# Reading an antibody's interface with a DUF86 protein

The target is a bacterial DUF86 domain-containing protein: MRRSFLLYLEDILESVNSILNYTGNLSFDELIIDKMRLDAIVRNFEIIGEASGKIPQDIKDKYSFIEWRKISDFRNVLAHEYFGIDYEIMWEIIKNKLPDLQKDTKSILEKEQ

The starting antibody Fv, numbered sequentially along each chain: VH: EVQLVESGGGLVQPGGSLRLSCAASGFTDSVYVTNWVRQAPGKGLEWVGQIMSFFDLSTTHYAESVKGRFTISRDDSKNSLYLQMNSLKTEDTAVYYCARIDLPYDKSTMYWGQGTTVTVSS VL: DIVMTQTPLSLSVTPGQPASISCKSSQSLVTSRGYYSLNWVLQKPGQSPQRLIYEASNRDSGVPDRFSGSGSGTDFTLKISRVEAEDVGVYYCMQTKSSPTFGQGTKLEIK

The predicted pose of the binder on its target:
């Protein structure tokens, strides 16, 4: 049980790295016209949401500087039934939230191994 | 019990402004979509705009007929959304509804308020 | 904008008989997620609208099973297997693939 949360943290980190790599140096306008890249980004947000939901509450409490509830809900933005994906919210998450999540997840993995 | 309540309707002259409110109660989610939908007297339903909310982030979209004149905003301290209507025209006369669905998937229900009436005439 | 066309615009039905309403869109309503972004909304006399059907065929919570939705692409149908007095009102189809648009409405009355 204790070691299983490390696997979920590794899944989060790998998916964050993939999204950052797929986004690269693209502008917003360049990103939203690339359907295959968008599909890959969406899939990785789903993985992040699923994995973060499986992190035990005691671990979430220990690392409460991470906004675990918001991270778990990334997939809900992308599952919007009325429109396709809300790309402006996705872009804000990529630019302003994922770099911090990457750094924090790496730090937790180093501390807990 | 979840509830949406629109308010702020009234009589206003062409070129005037009015702010409608949509007060939400009983909702616990921070990820949701709220639509503004209007109905002119004796007419069908017309979408006006929406706000997609993700915690502290949001985006707005508008029907072409209101773009540049109407603005949707949030006030989280009052659990309320606003429709600011500027440069009003007689064709904006309608009952205005807010309609919400929360995005964490465990419910399959869209909630509507009771509507507030806006009349634009001289 | 995606134009939604409903037929008929008015329907008078004997209680217990079936009713059928057609909705056609000016372009396909399939989303990038593989759903049909087609909804059915009922507005009963003097009431706010309420959604009946989402994703073309899924009933909202609490909607009676005599209501069913079907269709794909650009052609969609709402069926009421046995019309009851409480079913009177105006039925709208609504697309949400892009900026939402409604059909003109179909007024259902009891004969």
């Amino acid at each position: 049980m204790r070691r299983s949360f490390l696997l979920y943290l590794e899944d989060i980190l790998e998916s964050v790295n993939s999204i950052l790599n797929y986004t690269g140096n693209l502008s917003f306008d360049e990103l939203i016209i690339d359907k295959m890249r968008l599909d890959a980004i969406v899939r990785n947000f789903e993985i992040i949401g699923e994995a973060s939901g499986k992190i035990p509450q005691d671990i979430k409490d220990k690392y409460s500087f991470i906004e675990w509830r918001k991270i778990s809900d990334f997939r809900n933005v992308l599952a919007h039934e009325y429109f396709g994906i809300d790309y402006e919210i996705m872009w804000e998450i990529i630019k302003n939230k994922l770099p911090d999540l990457q750094k924090d997840t790496k730090s937790i993995l180093e501390k807990e191994q | 019990e979840v509830q949406l309540v629109e308010s702020g309707g009234g009589l206003v002259q062409p070129g005037g402004s009015l702010r409608l409110s949509c007060a939400a109660s009983g909702f616990t989610d921070s990820v949701y979509v709220t639509n503004w939908v209007r109905q002119a007297p004796g007419k069908g339903l017309e979408w006006v705009g929406q706000i997609m909310s993700f915690f502290d982030l949001s985006t707005t979209h508008y029907a072409e007929s209101v773009k540049g004149r109407f603005t949707i905003s949030r006030d989280d301290s009052k659990n309320s959304l606003y429709l600011q209507m500027n440069s009003l025209k007689t064709e904006d006369t309608a009952v205005y509804y807010c309609a919400r669905i929360d995005l964490p998937y465990d419910k399959s229900t869209m909630y509507w308020g009771q509507g507030t009436t806006v009349t634009v005439s001289s | 904008d995606i134009v939604m066309t409903q037929t008929p615009l008015s329907l008078s039905v004997t209680p217990g008989q079936p009713a059928s309403i057609s909705c056609k869109s000016s372009q396909s309503l399939v989303t990038s997620r593989g759903y049909y972004s087609l909804n059915w909304v009922l507005q009963k006399p003097g009431q706010s609208p309420q959604r009946l059907i989402y994703e073309a065929s899924n009933r909202d919570s609490g909607v009676p099973d005599r209501f069913s939705g079907s269709g794909s692409g650009t052609d969609f149908t709402l069926k009421i297997s046995r019309v009851e007095a409480e079913d009177v009102g105006v039925y709208y189809c609504m697309q949400t693939k892009s900026s939402p648009t409604f059909g003109q409405g179909t007024k259902l009355e009891i004969k």

Every structure and outcome here is a computed estimate, and none has been measured.

## The heavy loops and their neighbours

Problem: Heavy M52 in CDR-H2 touches target V77, D86 and I89, heavy L103 in CDR-H3 meets target H80, and light framework Y54 grazes target E81. Which way does heavy M52W/L103Y with light Y54H shift affinity?

Solution: Downward; predicted affinity drops. The tryptophan moves to target residues 82–85, the tyrosine adds target Y82, and the histidine finds no lasting partner. Tryptophan may be too bulky for methionine's place, though no mutation is isolated.

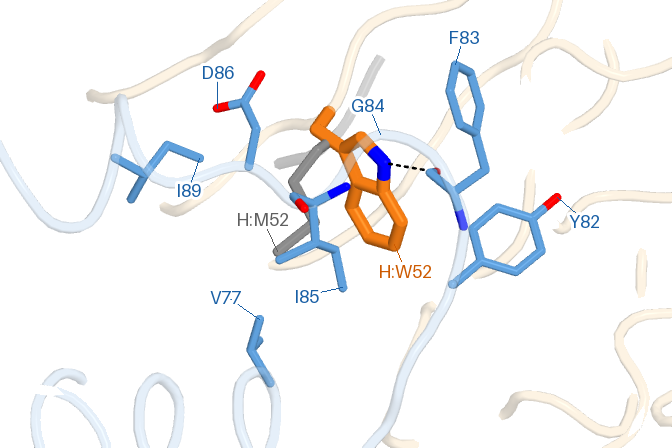
Heavy M52W near target V77, Y82 and I89, with the old side chain gray, the new orange and the target blue. Dashes in these pictures mark polar contacts in a single prediction; the discussion ignores those that don't recur across predictions.

Problem: Heavy S30 in CDR-H1 brushes target R69. Is heavy S30N worth synthesizing for tighter binding?

Solution: No, it is predicted to bind worse. Asparagine makes no stable contact, and heavy L103 loses target H80, suggesting an indirect effect on loop positioning.

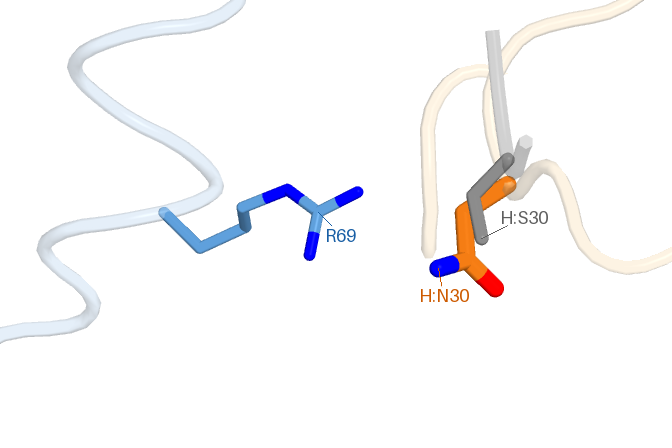
Heavy S30N beside target R69.

Problem: Heavy F55 in CDR-H2 rests against target R69, K70 and D73, while heavy P104 in CDR-H3 scarcely reaches target N76. How does heavy F55W/P104L look?

Solution: Promising: modelled binding improves, making this the running best. Tryptophan spans target E67, K70, F74 and K97, and leucine covers target D73 and N76. Added buried surface plausibly helps, but either mutation could be responsible.

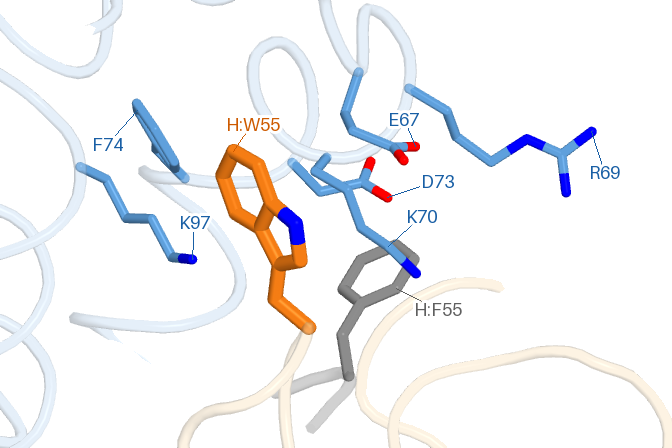
Heavy F55W among target E67, K70, F74 and K97.

Problem: Heavy L104 now lies against target D73 and N76. Does the binder attach better after heavy L104Q?

Solution: Yes, it is predicted to, and the mutation is carried forward. The residue hydrogen-bonds to target H80 through its own backbone, and heavy S30 bonds to target D73. The benefit may come from how these particular loops settle together.

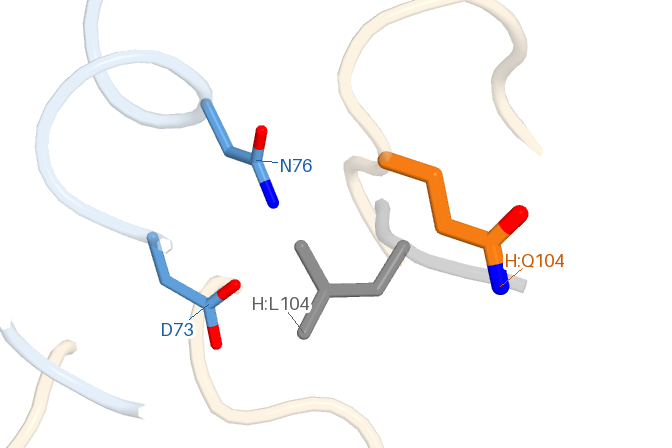
Heavy L104Q beside target D73 and N76.

## Around the target's 79–86 loop

Problem: Heavy N35 in CDR-H1 hydrogen-bonds to target Y82, and light S99 in CDR-L3 touches target F83. Does heavy N35D with light S99I improve on the running best?

Solution: No, it is a predicted step backward. Both contacts survive, but heavy Y105 loses target E46 and A79. Burying aspartate's charge could be costly, though the isoleucine may also contribute.

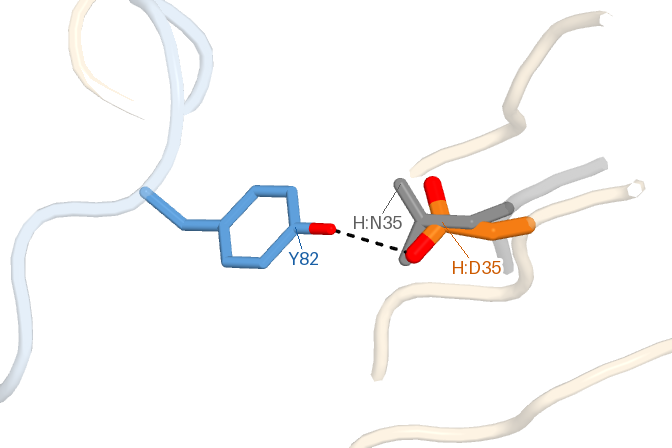
Heavy N35D beside target Y82.

Problem: Light S37 in CDR-L1 just reaches target E81. Which way does light S37Q move affinity?

Solution: Downward, by prediction. Glutamine hydrogen-bonds to the backbone of target H80, while heavy S30 and V31 lose target D73, N76 and V77. The longer side chain may gain its bond by displacing the target.

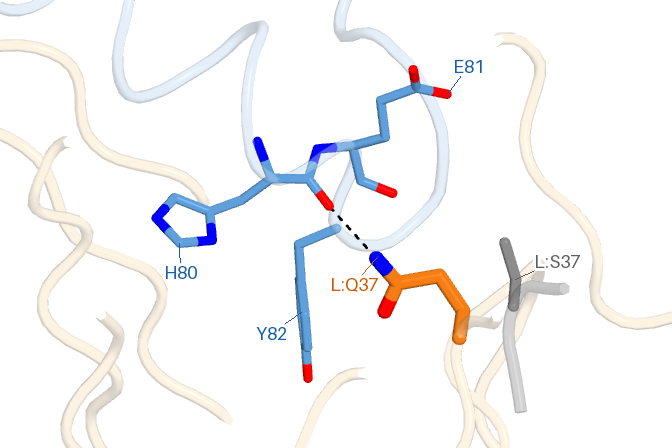
Light S37Q near target H80, E81 and Y82.

## The helical face and the loop beside it

Problem: Heavy F54 in CDR-H2 nestles among target K70, D73, F74, V77, I89 and I93. The heavy Q104 backbone bonds to target H80, and light S98 in CDR-L3 skims target F83. Is heavy F54V/Q104L with light S98G worth making?

Solution: No, weaker binding is expected. Valine keeps only target F74 and I89, leucine touches target D73, and glycine holds nothing steadily. Losing the ring's broad coverage is a plausible cause.

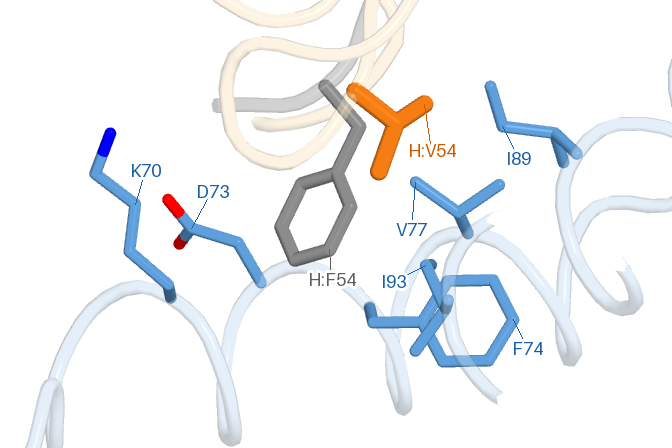
Heavy F54V among target K70, F74, V77 and I89.

Problem: Light Y35 in CDR-L1 hydrogen-bonds to the backbone of target E81. How does light Y35K look?

Solution: Unremarkable, with predicted binding about unchanged, so tyrosine stays. Lysine finds no steady partner, but light R33 picks up target E81, perhaps compensating.

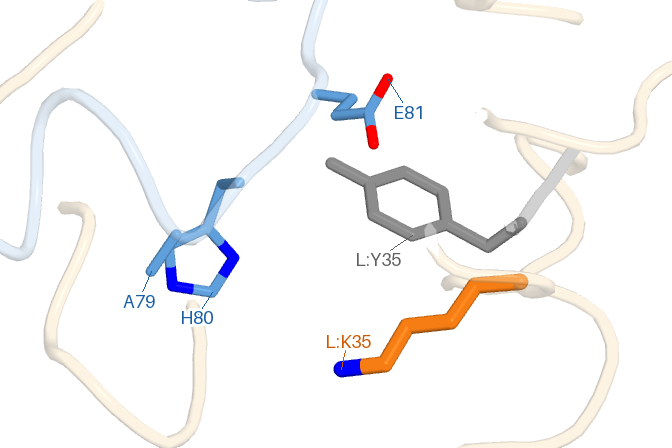
Light Y35K near target A79, H80 and E81.

Problem: Heavy F54 sits against the target's helices, heavy W55 spans target E67, K70, F74 and K97, and heavy L57 meets target E92, I93 and K97. Does heavy F54Y/W55D/L57S attach better?

Solution: No, it is predicted to attach far less well. Tyrosine bonds to the backbone of target K70, aspartate forms salt bridges with target K70 and K97, and serine only grazes target E92. Polar bonds must compete with water and probably cannot repay the lost hydrophobic packing.

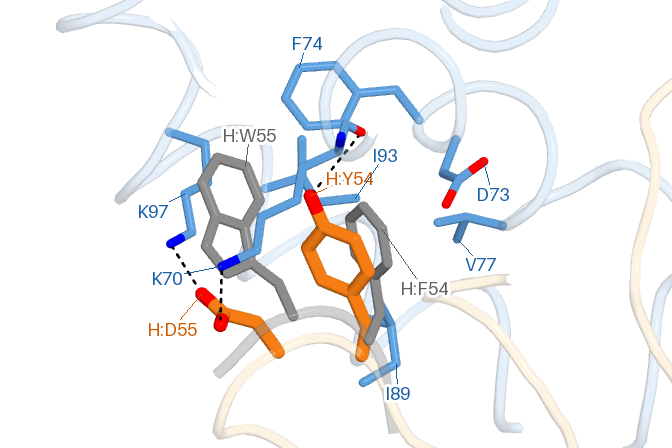
Heavy F54Y/W55D near target K70, F74 and K97.

Problem: Heavy F54 reaches from target K70 to I93, whereas nearby heavy S58 hardly meets target I89. Is heavy F54W/S58R an improvement on the running best?

Solution: No, it is a large computed step backward. Tryptophan lacks the old contacts with target D73 and V77, arginine has no stable partner, and heavy W55 loses target F74. The bigger ring may crowd its neighbour, although arginine could share the blame.

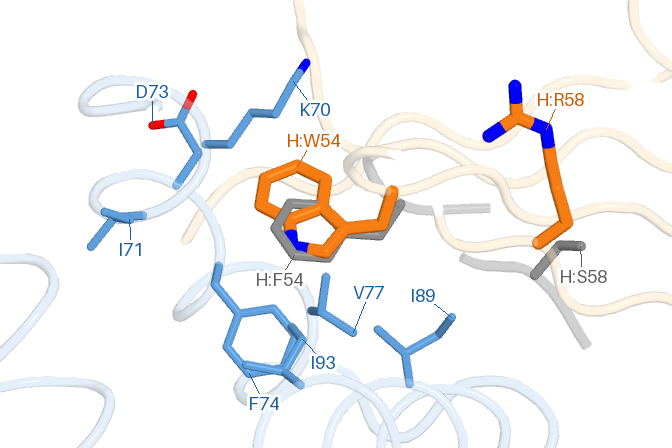
Heavy F54W/S58R near target K70, F74 and I89.

Problem: Heavy V31 in CDR-H1 touches target N76 and V77, heavy M52 meets target V77, I85, D86 and I89, and the heavy Q104 backbone bonds to target H80. Which way does heavy V31A/M52L/Q104L shift affinity?

Solution: Upward; predicted affinity rises, and this becomes the running best. Heavy A31 only brushes target V77, heavy L52 touches target H80 and I89, and heavy L104 covers target D73, N76 and V77. Glutamine beat leucine earlier, so context seems to matter: alanine may make room for it.

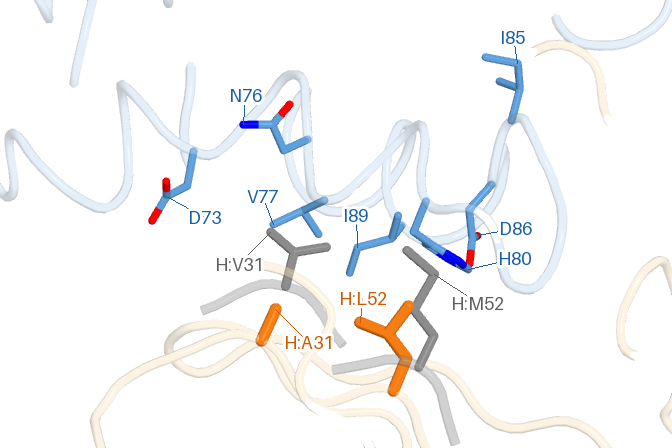
Heavy V31A/M52L near target N76, V77, H80 and I89.

Problem: Heavy F54 now contacts target K70, D73, F74 and V77, and light S37 bonds to the backbone of target E81. Is heavy F54V with light S37Q worth synthesizing?

Solution: No, it is expected to bind worse. Valine trades target K70 and D73 for I89, and glutamine bonds to the backbone of target H80 instead. Both mutations appear in earlier setbacks, so either may hurt.

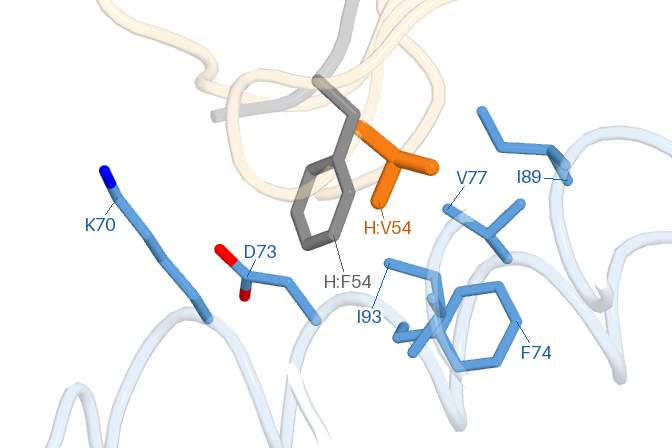
Heavy F54V near target K70, D73, F74 and I89.

## CDR-H3 and its surroundings

Problem: Heavy V33 in CDR-H1 leans on target Y82, and heavy L104 on target D73, N76 and V77. How does heavy V33Y/L104Y look?

Solution: Poor; modelled binding deteriorates. Heavy Y33 adds target F83, but heavy Y104 leaves leucine's patch for target R69, perhaps because the ring does not fit there.

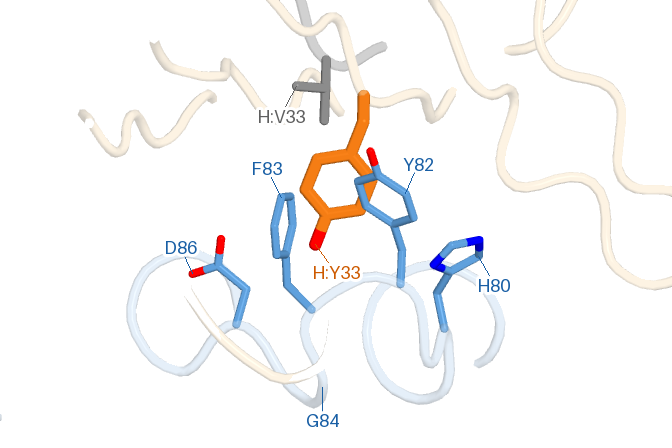
Heavy V33Y beside target Y82 and F83.

Problem: Heavy K107 in CDR-H3 forms a salt bridge with target E81, heavy F54 lies along target K70 to V77, and light S98 skims target F83. Does heavy F54V/K107T with light S98G attach better?

Solution: No, predicted attachment weakens. Threonine's backbone bonds to target H80, valine loses target K70 while gaining I89, and glycine still only skims target F83. The missing salt bridge or the missing ring could explain it.

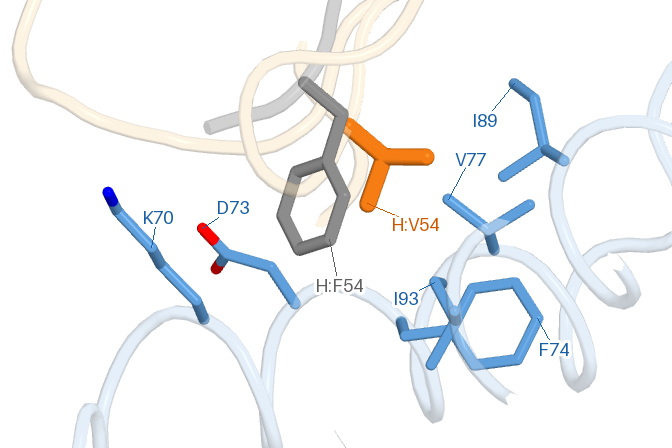
Heavy F54V among target K70, D73, V77 and I89.

Problem: Heavy L104 covers target D73, N76 and V77. Does heavy L104I improve on the running best?

Solution: No, the predictions are roughly equal, and leucine stays. Isoleucine retains target D73 and N76, suggesting that a similarly sized aliphatic side chain suffices here.

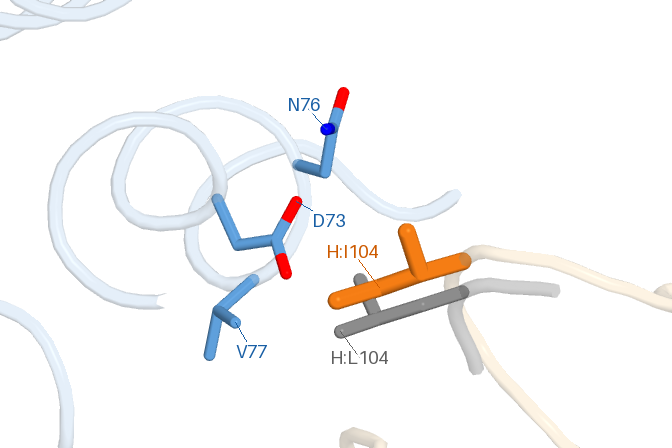
Heavy L104I beside target D73, N76 and V77.

## The light chain near target E81

Problem: Light E55 in CDR-L2 touches target E81, bringing two negative charges together. Which way does light E55H shift affinity?

Solution: Sharply downward, by prediction. Histidine makes no lasting contact, and light S37 loses its bond to the backbone of target E81. Glutamate may help organize this region, but the contacts do not explain so large a drop.

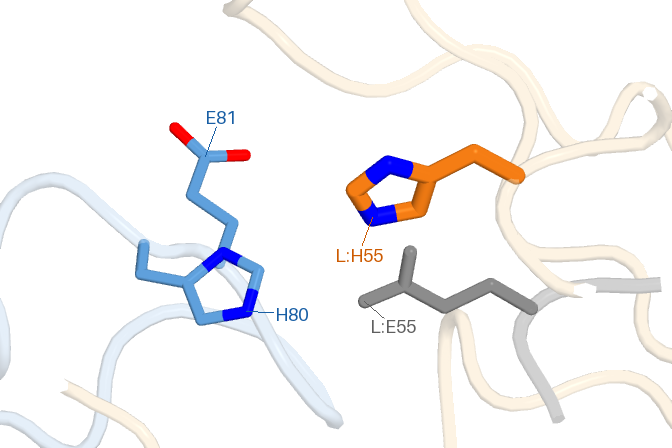
Light E55H near target H80 and E81.

Problem: Light R33 in CDR-L1 rests on target A79 and hydrogen-bonds to its backbone. Is light R33K worth making?

Solution: Probably not; computed binding looks unchanged, and arginine stays. Lysine touches target A79 without the hydrogen bond, which therefore seems dispensable.

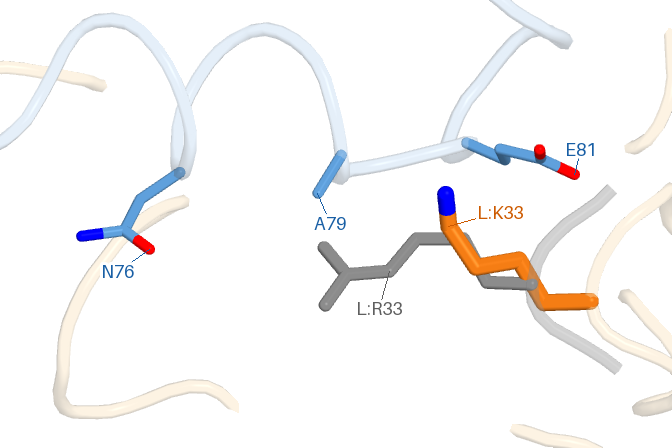
Light R33K near target N76, A79 and E81.

## The whole interface

The overall best carries heavy V31A/M52L/F55W/P104L. Its interface is confidently modelled, and it is predicted to bind far better than the start.

Its sequence: VH: EVQLVESGGGLVQPGGSLRLSCAASGFTDSAYVTNWVRQAPGKGLEWVGQILSFWDLSTTHYAESVKGRFTISRDDSKNSLYLQMNSLKTEDTAVYYCARIDLLYDKSTMYWGQGTTVTVSS VL: DIVMTQTPLSLSVTPGQPASISCKSSQSLVTSRGYYSLNWVLQKPGQSPQRLIYEASNRDSGVPDRFSGSGSGTDFTLKISRVEAEDVGVYYCMQTKSSPTFGQGTKLEIK

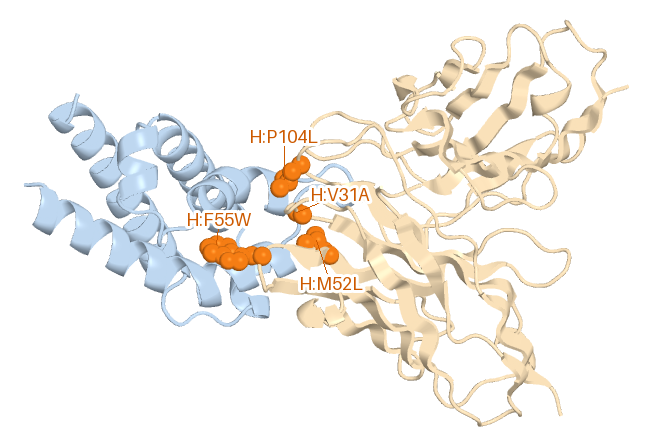
The final complex, with the target pale blue, the binder pale orange and the mutated side chains as orange spheres.

What does this target want? On its helical face, the predictions favor a hydrophobic CDR-H2: phenylalanine at heavy 54, tryptophan at heavy 55, and leucines at heavy 52 and 57. Alongside heavy A31 and L52, they favor leucine or isoleucine at heavy 104, against target D73 and N76.

Along the target's loop, they favor keeping heavy V33 and N35 against target Y82, and heavy K107, light S37 and light E55 around target E81, despite the apparent repulsion between the glutamates. Light 33 and 35 each tolerate lysine.

The predictions discourage shrinking or enlarging heavy F54, making its hydrophobic cluster polar, and placing large rings at heavy 52 or 104, though all this evidence comes from combined mutations. Heavy S30N, light S37Q and especially light E55H each weaken predicted binding alone.